Mutating a minibinder against a carboxypeptidase-like regulatory domain-containing protein

The target was a carboxypeptidase-like regulatory domain-containing protein from Bacteroidota.

Target sequence: MKISILLLCSFLFSGSGIYGQTRVVYGKILDEYLETVGFARIQSSDSTILTKTDLQGKFKIEIPLEETKLIISGLGYEWTTIELSKDCENLEIILLLSGTYDLMSFRKIDRLGKKRFKELTYIRSEAFKKGIFSNMEPCYKQEFVPIKPRLEKNRKERQNE

Starting binder sequence: QTIEKIKKLFEEFEKLIEKEGPANPKKQKRYYALFNAFKKYLEENPEPNDEAAKEFEELFKAQ

Structure prediction before any mutation:
Amino acid sequence: MKISILLLCSFLFSGSGIYGQTRVVYGKILDEYLETVGFARIQSSDSTILTKTDLQGKFKIEIPLEETKLIISGLGYEWTTIELSKDCENLEIILLLSGTYDLMSFRKIDRLGKKRFKELTYIRSEAFKKGIFSNMEPCYKQEFVPIKPRLEKNRKERQNE
Amino acid sequence: QTIEKIKKLFEEFEKLIEKEGPANPKKQKRYYALFNAFKKYLEENPEPNDEAAKEFEELFKAQ
Repeated sequence: MKISILLLCSFLFSGSGIYGQTRVVYGKILDEYLETVGFARIQSSDSTILTKTDLQGKFKIEIPLEETKLIISGLGYEWTTIELSKDCENLEIILLLSGTYDLMSFRKIDRLGKKRFKELTYIRSEAFKKGIFSNMEPCYKQEFVPIKPRLEKNRKERQNE
Repeated sequence: QTIEKIKKLFEEFEKLIEKEGPANPKKQKRYYALFNAFKKYLEENPEPNDEAAKEFEELFKAQ
């Protein structure tokens, strides 16, 4: 009886390590001109600010092992959502400067946005060739989001007010 | 107060663009993009907090 109770308590305490498991993720953020992005905000999927980059664009965060989505933002830059692999420990990110879309059709905005999005691969390769990034391939995925779904979501939010 | 400090930094940024811009067209294009984003930020946030003003100042000093 006494031994069985002690074994159950030990087993339960051993299980608590799963709840506390985290990983350290560090990284560097550049813009499309390969200039550092200071004070960029790294947020969890629930929009909690985890940290900000320093003036060299560097950051370090500690996240639960199950956390796979981060939101990256900064003044003058487009909001960027990434999904990182579970083994990703070094995030090397390019942020795009916010675009100006005055007097442009949705088709033209998306065409330009897709072109800029496709250029991320080239920009990353340049950062790697210059030794600014340590890895040629990102350990995260990012998706292009067209302007039309973004605007329709905002209209629905205003109408629900 | 905070808005006056930000306006002064805005004027210093314009001077930096004019001084360095002709010699470095890429840097000039980037500065104008950030300048326009900051201008839009002030239009949407007419009373920015002191933290935002400090971060902006540090960013300009690092340029």

All structures were computed, and the binding effects estimated from them have not been tested by experiment.

The first candidate applied R30N/E51D/E55D to the starting binder, the initial incumbent. Binder R30 had formed a salt bridge with target D31 and lain against target Y33, E35 and L97, while binder E51 and E55 had paired with target K52. Predicted binding was greatly reduced, and no reliable complex emerged. The shorter side chains may have fallen short of their partners, and asparagine also lacked arginine's charge.

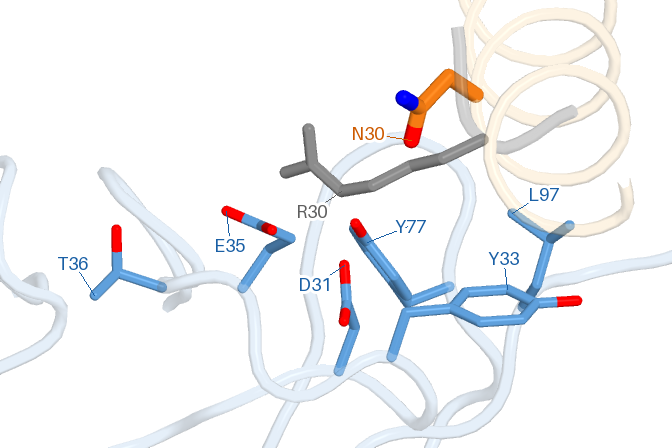
R30N is shown with target D31, Y33, E35 and L97, with the old side chain gray, the new one orange and target residues blue. These views use one predicted model apiece and draw its polar contacts as dashes; the text counts only contacts that most of the models share.

The next candidate, again built on the starting binder, carried K29E/A33E/Y41H/L59Q. Binder K29 had grazed target Y33, A33 had touched target L97, Y41 target L75, and L59 target G38 and F39. The predicted effect was strongly negative. The binder could not be placed with confidence, plausibly because more polar side chains now faced a largely hydrophobic surface.

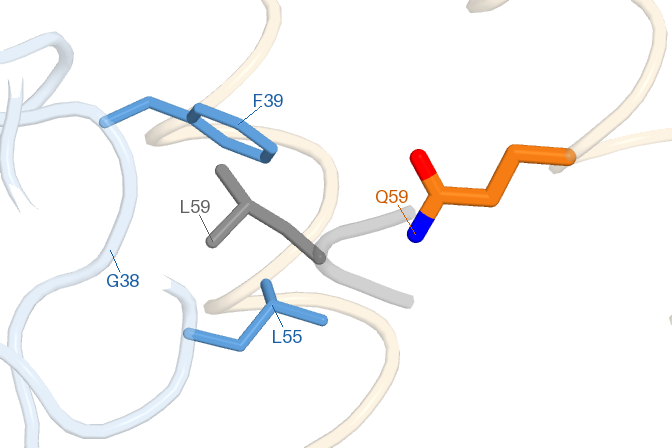
L59Q is shown near target G38, F39 and L55, with the variant laid onto the incumbent's pose.

In K29Y/L34V/A37S/A62G, the main contacts at stake were those of binder L34 with target Y77 and L97. The other residues had only brushed the target: K29 at Y33, A37 at L75 and G76, and A62 at L55. The modelled interaction became much weaker, leaving no dependable pose. Valine, serine and glycine all favor helices less than the residues they replaced, which may have compounded any loss of packing.

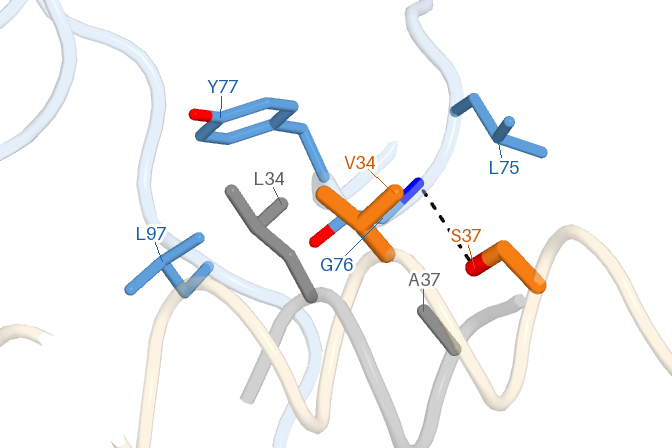
L34V and A37S are shown with target L75, G76, Y77 and L97.

I6G/K26N changed binder I6, which had no lasting target contact from its place in helix 1, and K26, which rested on target Y33 from helix 2. The pair was predicted to be harmful. N26 still touched target Y33, so a possible cause was glycine destabilizing helix 1.

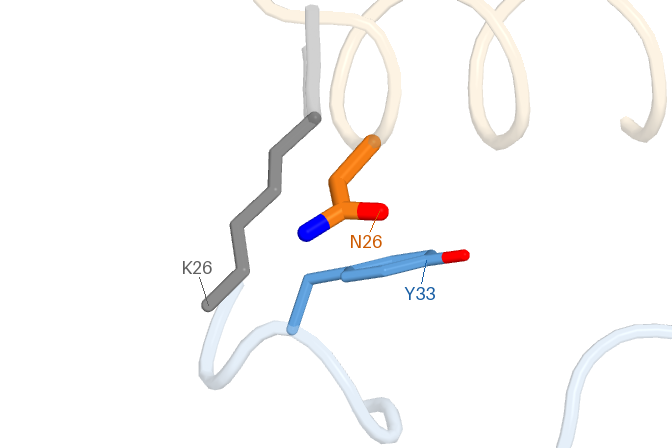
K26N is shown beside target Y33.

K29Y/R30N/E51V/E55D altered binder K29, at the edge of target Y33, along with the residues that formed salt bridges to target D31 and K52. Predicted binding fell sharply, and the starting binder remained the incumbent. There was no trustworthy complex to inspect, but disrupted charge pairing was again a reasonable explanation.

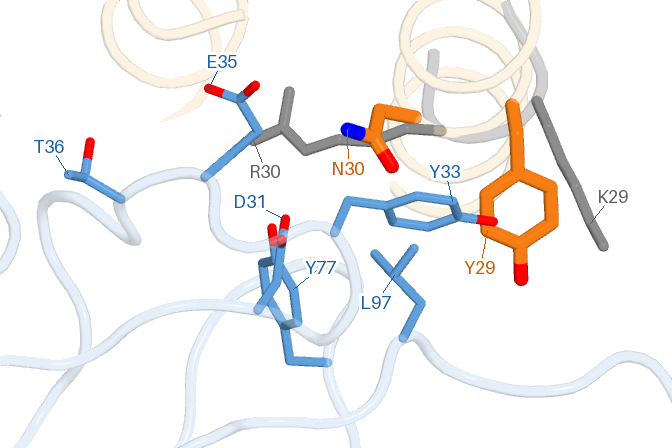
R30N and K29Y are overlaid on the incumbent's pose near target D31, Y33, E35 and L97.

K26N/A53V combined the mutation facing target Y33 with one in helix 3, where binder A53 had no steady partner on the target. The predicted effect was positive, and this candidate became the incumbent. N26 kept its contact, binder A33 gained target G76, and binder L34 moved from target Y77 and L97 to L75. The helices may have settled into a better fit, though neither mutation could be credited alone. The result also pointed to I6G as the earlier liability.

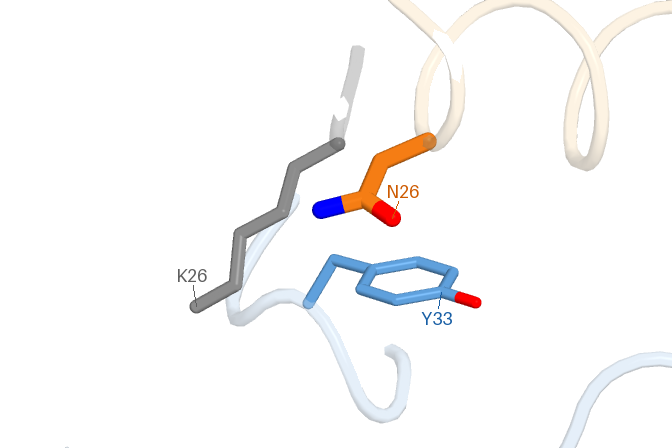
K26N is shown with target Y33.

E51M/E58Q/A62G lay wholly in helix 3, where E51 had paired with target K52, E58 had touched target F39, and A62 had come to rest on target L55. The modelled interaction got weaker. Q58 stayed against target F39, but M51 and G62 held no steady contacts, and the packing of helix 2 shifted around target L75. Losing the salt bridge and the contact with target L55 probably contributed.

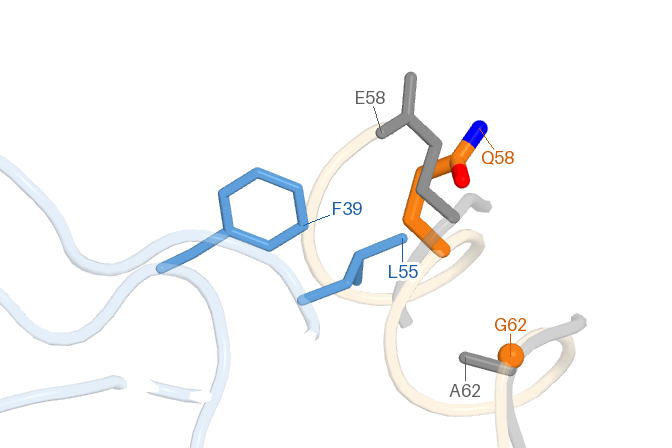
E58Q and A62G are shown with target F39 and L55.

E51D/E55Q/E58K/L59E changed the same helix. Binder E51 and E55 had engaged target K52, while E55, E58 and L59 had gathered around target F39. These mutations were predicted to be very harmful, and no convincing pose was found. Weakening the acidic pair while putting a charge in place of a hydrophobic leucine could have undermined both kinds of contact.

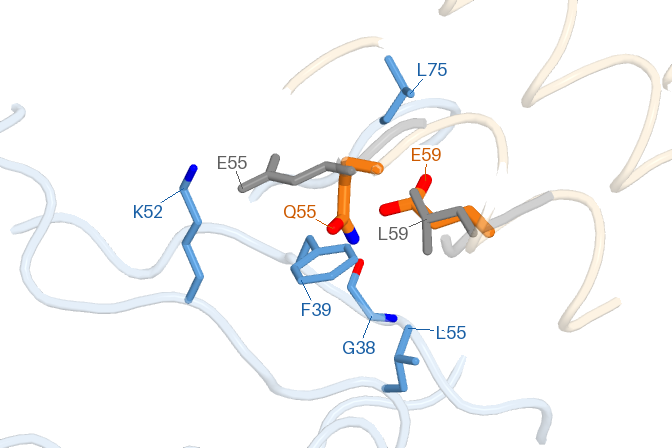
L59E and E55Q are overlaid on the incumbent's pose near target G38, F39 and K52.

L16K/E58T/A62Q replaced binder L16, which had no regular target contact, E58, which lay on target F39, and A62, which lay on target L55. Predicted binding improved, and all three mutations were carried forward. T58 touched both target F39 and L55, while Q62 kept the packing on L55 and hydrogen-bonded to its backbone. Threonine's methyl group and glutamine's reach may have suited this patch, although their effects were not separated from that of L16K.

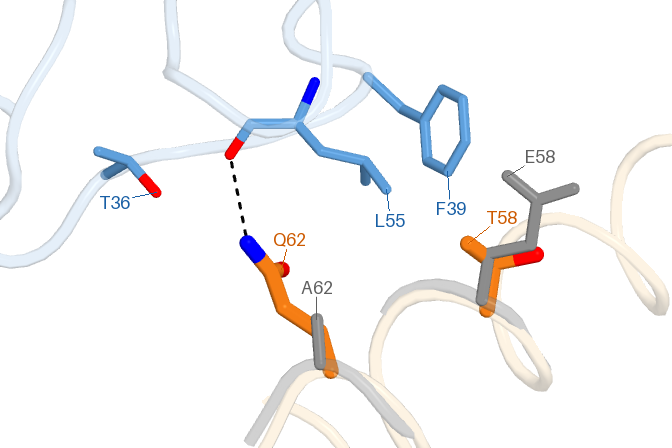
E58T and A62Q are shown with target T36, F39 and L55.

A33K/E44K placed two lysines in helix 2. In the incumbent, A33 sat against target G76 and E44 formed a salt bridge with target R158. The modelled interaction was far weaker, with no reliable placement of the binder. Lysine may have been too large for position 33, and the charge reversal at position 44 could have repelled target R158.

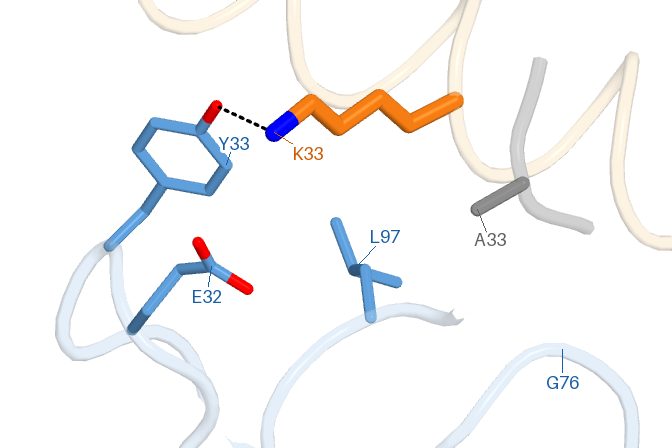
A33K is shown with target E32, Y33, G76 and L97.

Of the binder residues changed in F10L/F13M/Q28R/K29H, only K29 had even a light hold on the target, at Y33 and L97. The set was predicted to be helpful and gave the new incumbent. H29 packed against both residues and formed hydrogen bonds to target Y33 and the backbone of target S98. Target L75 gained binder L59 as a neighbor while losing A37 and F38. Histidine's compact, polar ring offered the likeliest explanation, but the other mutations might have helped through the fold.

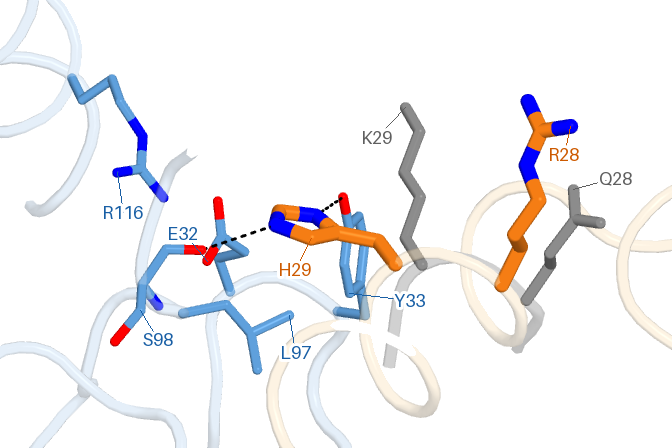
K29H and Q28R are shown with target Y33, L97, S98 and R116.

Y31V/A52M changed one residue each in helices 2 and 3, neither in steady contact with the target. The modelled interaction got stronger, and both mutations were kept. M52 only skimmed target R41 and L75, but binder E55 gained a salt bridge to target R41, while Q62 lost its hydrogen bond. Any benefit may have been indirect, as the mutated residues' own contacts explained little.

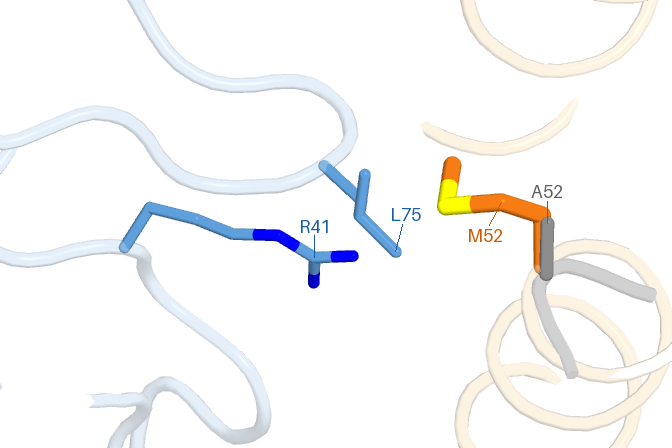
A52M is shown with target R41 and L75.

In A33S/E43K/N49D, binder A33 had nestled against target G76 and L97, whereas E43 and the loop residue N49 had no persistent target contacts. Predicted binding was essentially unchanged, so the incumbent stayed. S33 preserved the packing and added a hydrogen bond to the backbone of target S98. Serine seemed small enough to fit, but its new bond may only have repaid the cost of taking a hydroxyl out of water.

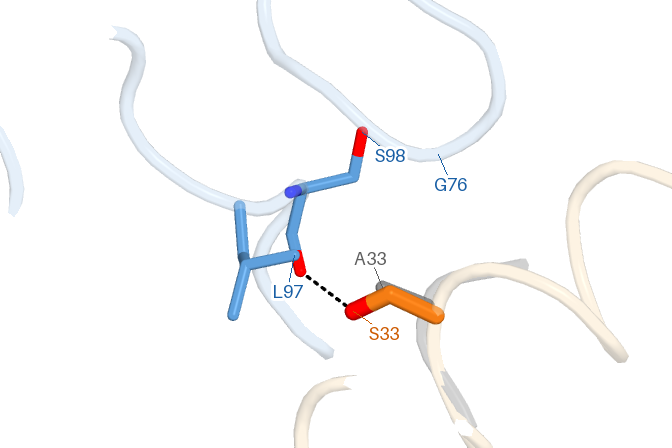
A33S is shown with target G76, L97 and S98.

H29K/R30K/A33R altered a cluster on helix 2, where H29 had hydrogen-bonded to target Y33 and S98, R30 had paired with target D31, and A33 had touched target G76 and L97. A large negative effect was predicted. K29 barely reached target Y33, and K30 formed salt bridges with target D31 and E35 but lost L97. R33 bonded to the backbone of target S98 yet lay close to target R116. Lost packing and repulsion between the arginines probably outweighed the new polar contacts.

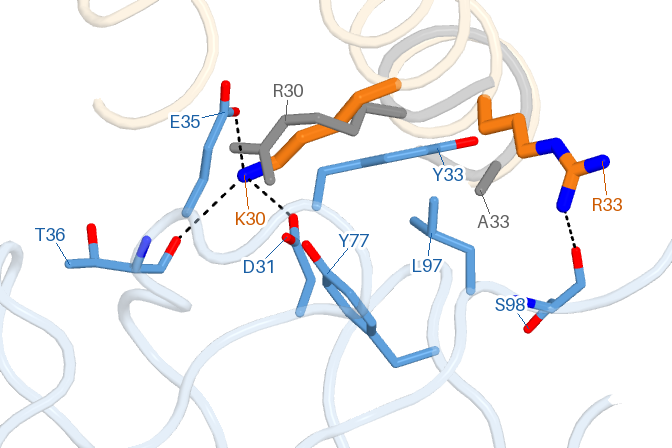
R30K and A33R are shown with target D31, Y33, E35, L97 and S98.

K15A/A33S changed binder K15, which had no stable target contact, and again the alanine facing target G76 and L97. The pair was predicted to be harmless but brought no clear gain, and it was not kept. S33 hydrogen-bonded to the backbones of target G76 and S98, and binder Q62 regained its bond to target L55. Once more, extra hydrogen bonds did not translate into stronger predicted binding.

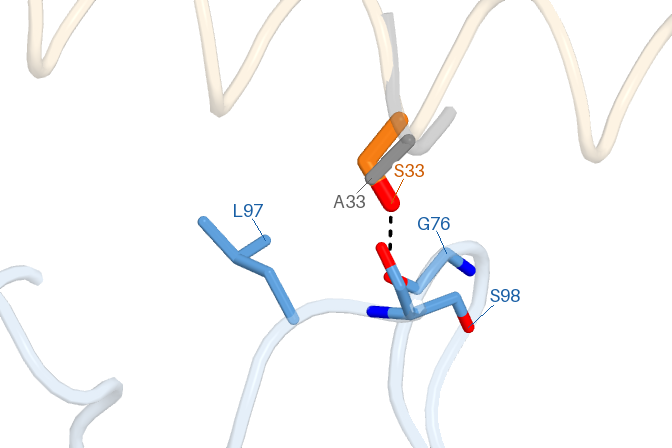
A33S is shown beside target G76, L97 and S98.

M52Y/E55N/L59V returned to helix 3. M52 had grazed target R41 and L75, E55 had paired with target R41 and K52, and L59 had covered target G38, F39 and L75. Predicted binding was reduced. Y52 packed against target L75, but N55 and V59 each retained only target F39. The tyrosine contact apparently could not offset the lost salt bridges and valine's shorter reach.

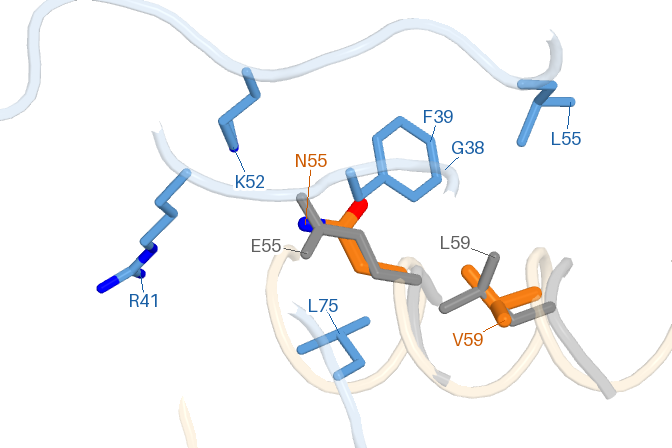
E55N and L59V are shown with target G38, F39, R41, K52 and L75.

H29A/A33D/A37M/L59V changed the binder's histidine on target Y33, its two alanines near target G76, and its leucine on target F39. The modelled interaction weakened greatly, and the binder's position became uncertain. Removing the ring, shortening the leucine and crowding the alanine sites could each have contributed.

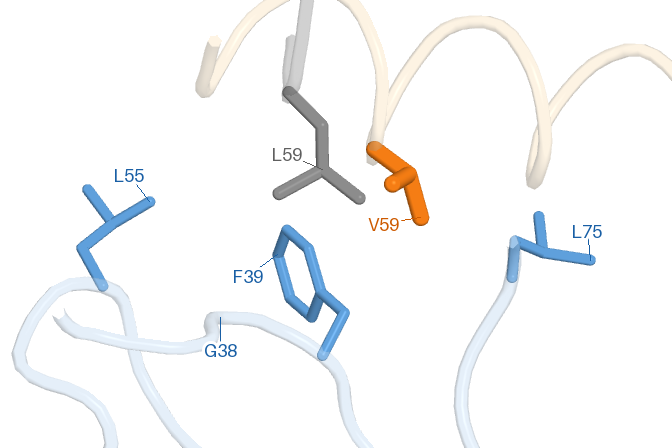
L59V is shown with target G38, F39, L55 and L75.

R30W/K40S/E51S replaced binder R30 and E51, the partners of target D31 and K52, together with K40, which had no steady contact. The mutations were predicted to be severely harmful, and no credible complex resulted. Neither tryptophan nor serine could supply a charge, so the loss of those salt bridges was a likely cause, perhaps worsened by tryptophan's bulk.

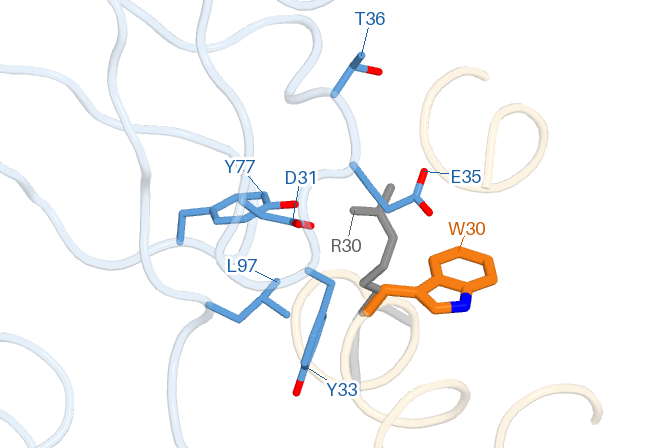
R30W is overlaid on the incumbent's pose near target D31, Y33, E35 and L97.

The best design was therefore the incumbent established by Y31V/A52M. It carried F10L/F13M/L16K/K26N/Q28R/K29H/Y31V/A52M/A53V/E58T/A62Q, and its predicted binding was greatly improved over the start, with a confidently modelled interface.

Final binder sequence: QTIEKIKKLLEEMEKKIEKEGPANPNKRHRVYALFNAFKKYLEENPEPNDEMVKEFETLFKQQ

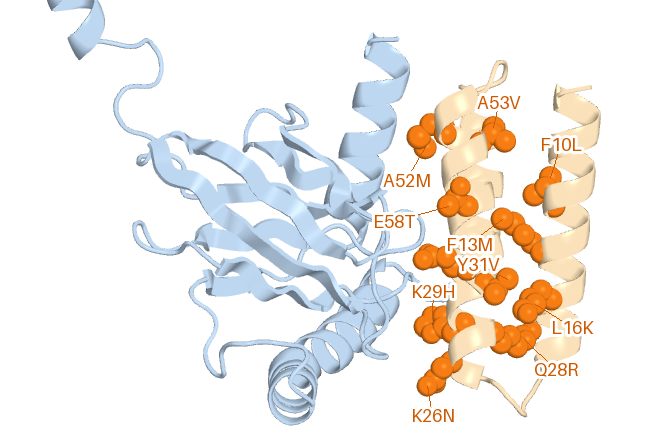
The whole final complex is shown with the target pale blue, the binder pale orange and side chains that differ from the start as orange spheres.

Overall, the predictions favored a binder that combined hydrophobic packing with well-placed charges on helices 2 and 3. On helix 2, they favored histidine at 29 for packing and hydrogen bonding around target Y33, L97 and S98, and arginine at 30 to pair with target D31 while reaching L97. Position 33 suited a small residue, alanine or serine. Binder N26 on target Y33 and binder L34 on target L75 completed that face.

On helix 3, they favored glutamates at 51 and 55 for target K52, with E55 also reaching target R41. Leucine at 59 spanned target G38, F39 and L75, and binder F56, which was never mutated, also lay against L75. Threonine at 58 and glutamine at 62 covered target L55.

The predictions disfavored candidates that shortened or neutralized the salt-bridging residues, put a large or charged side chain at 33, or made position 59 smaller or polar. Because every candidate combined mutations, these preferences remained inferences from recurring patterns.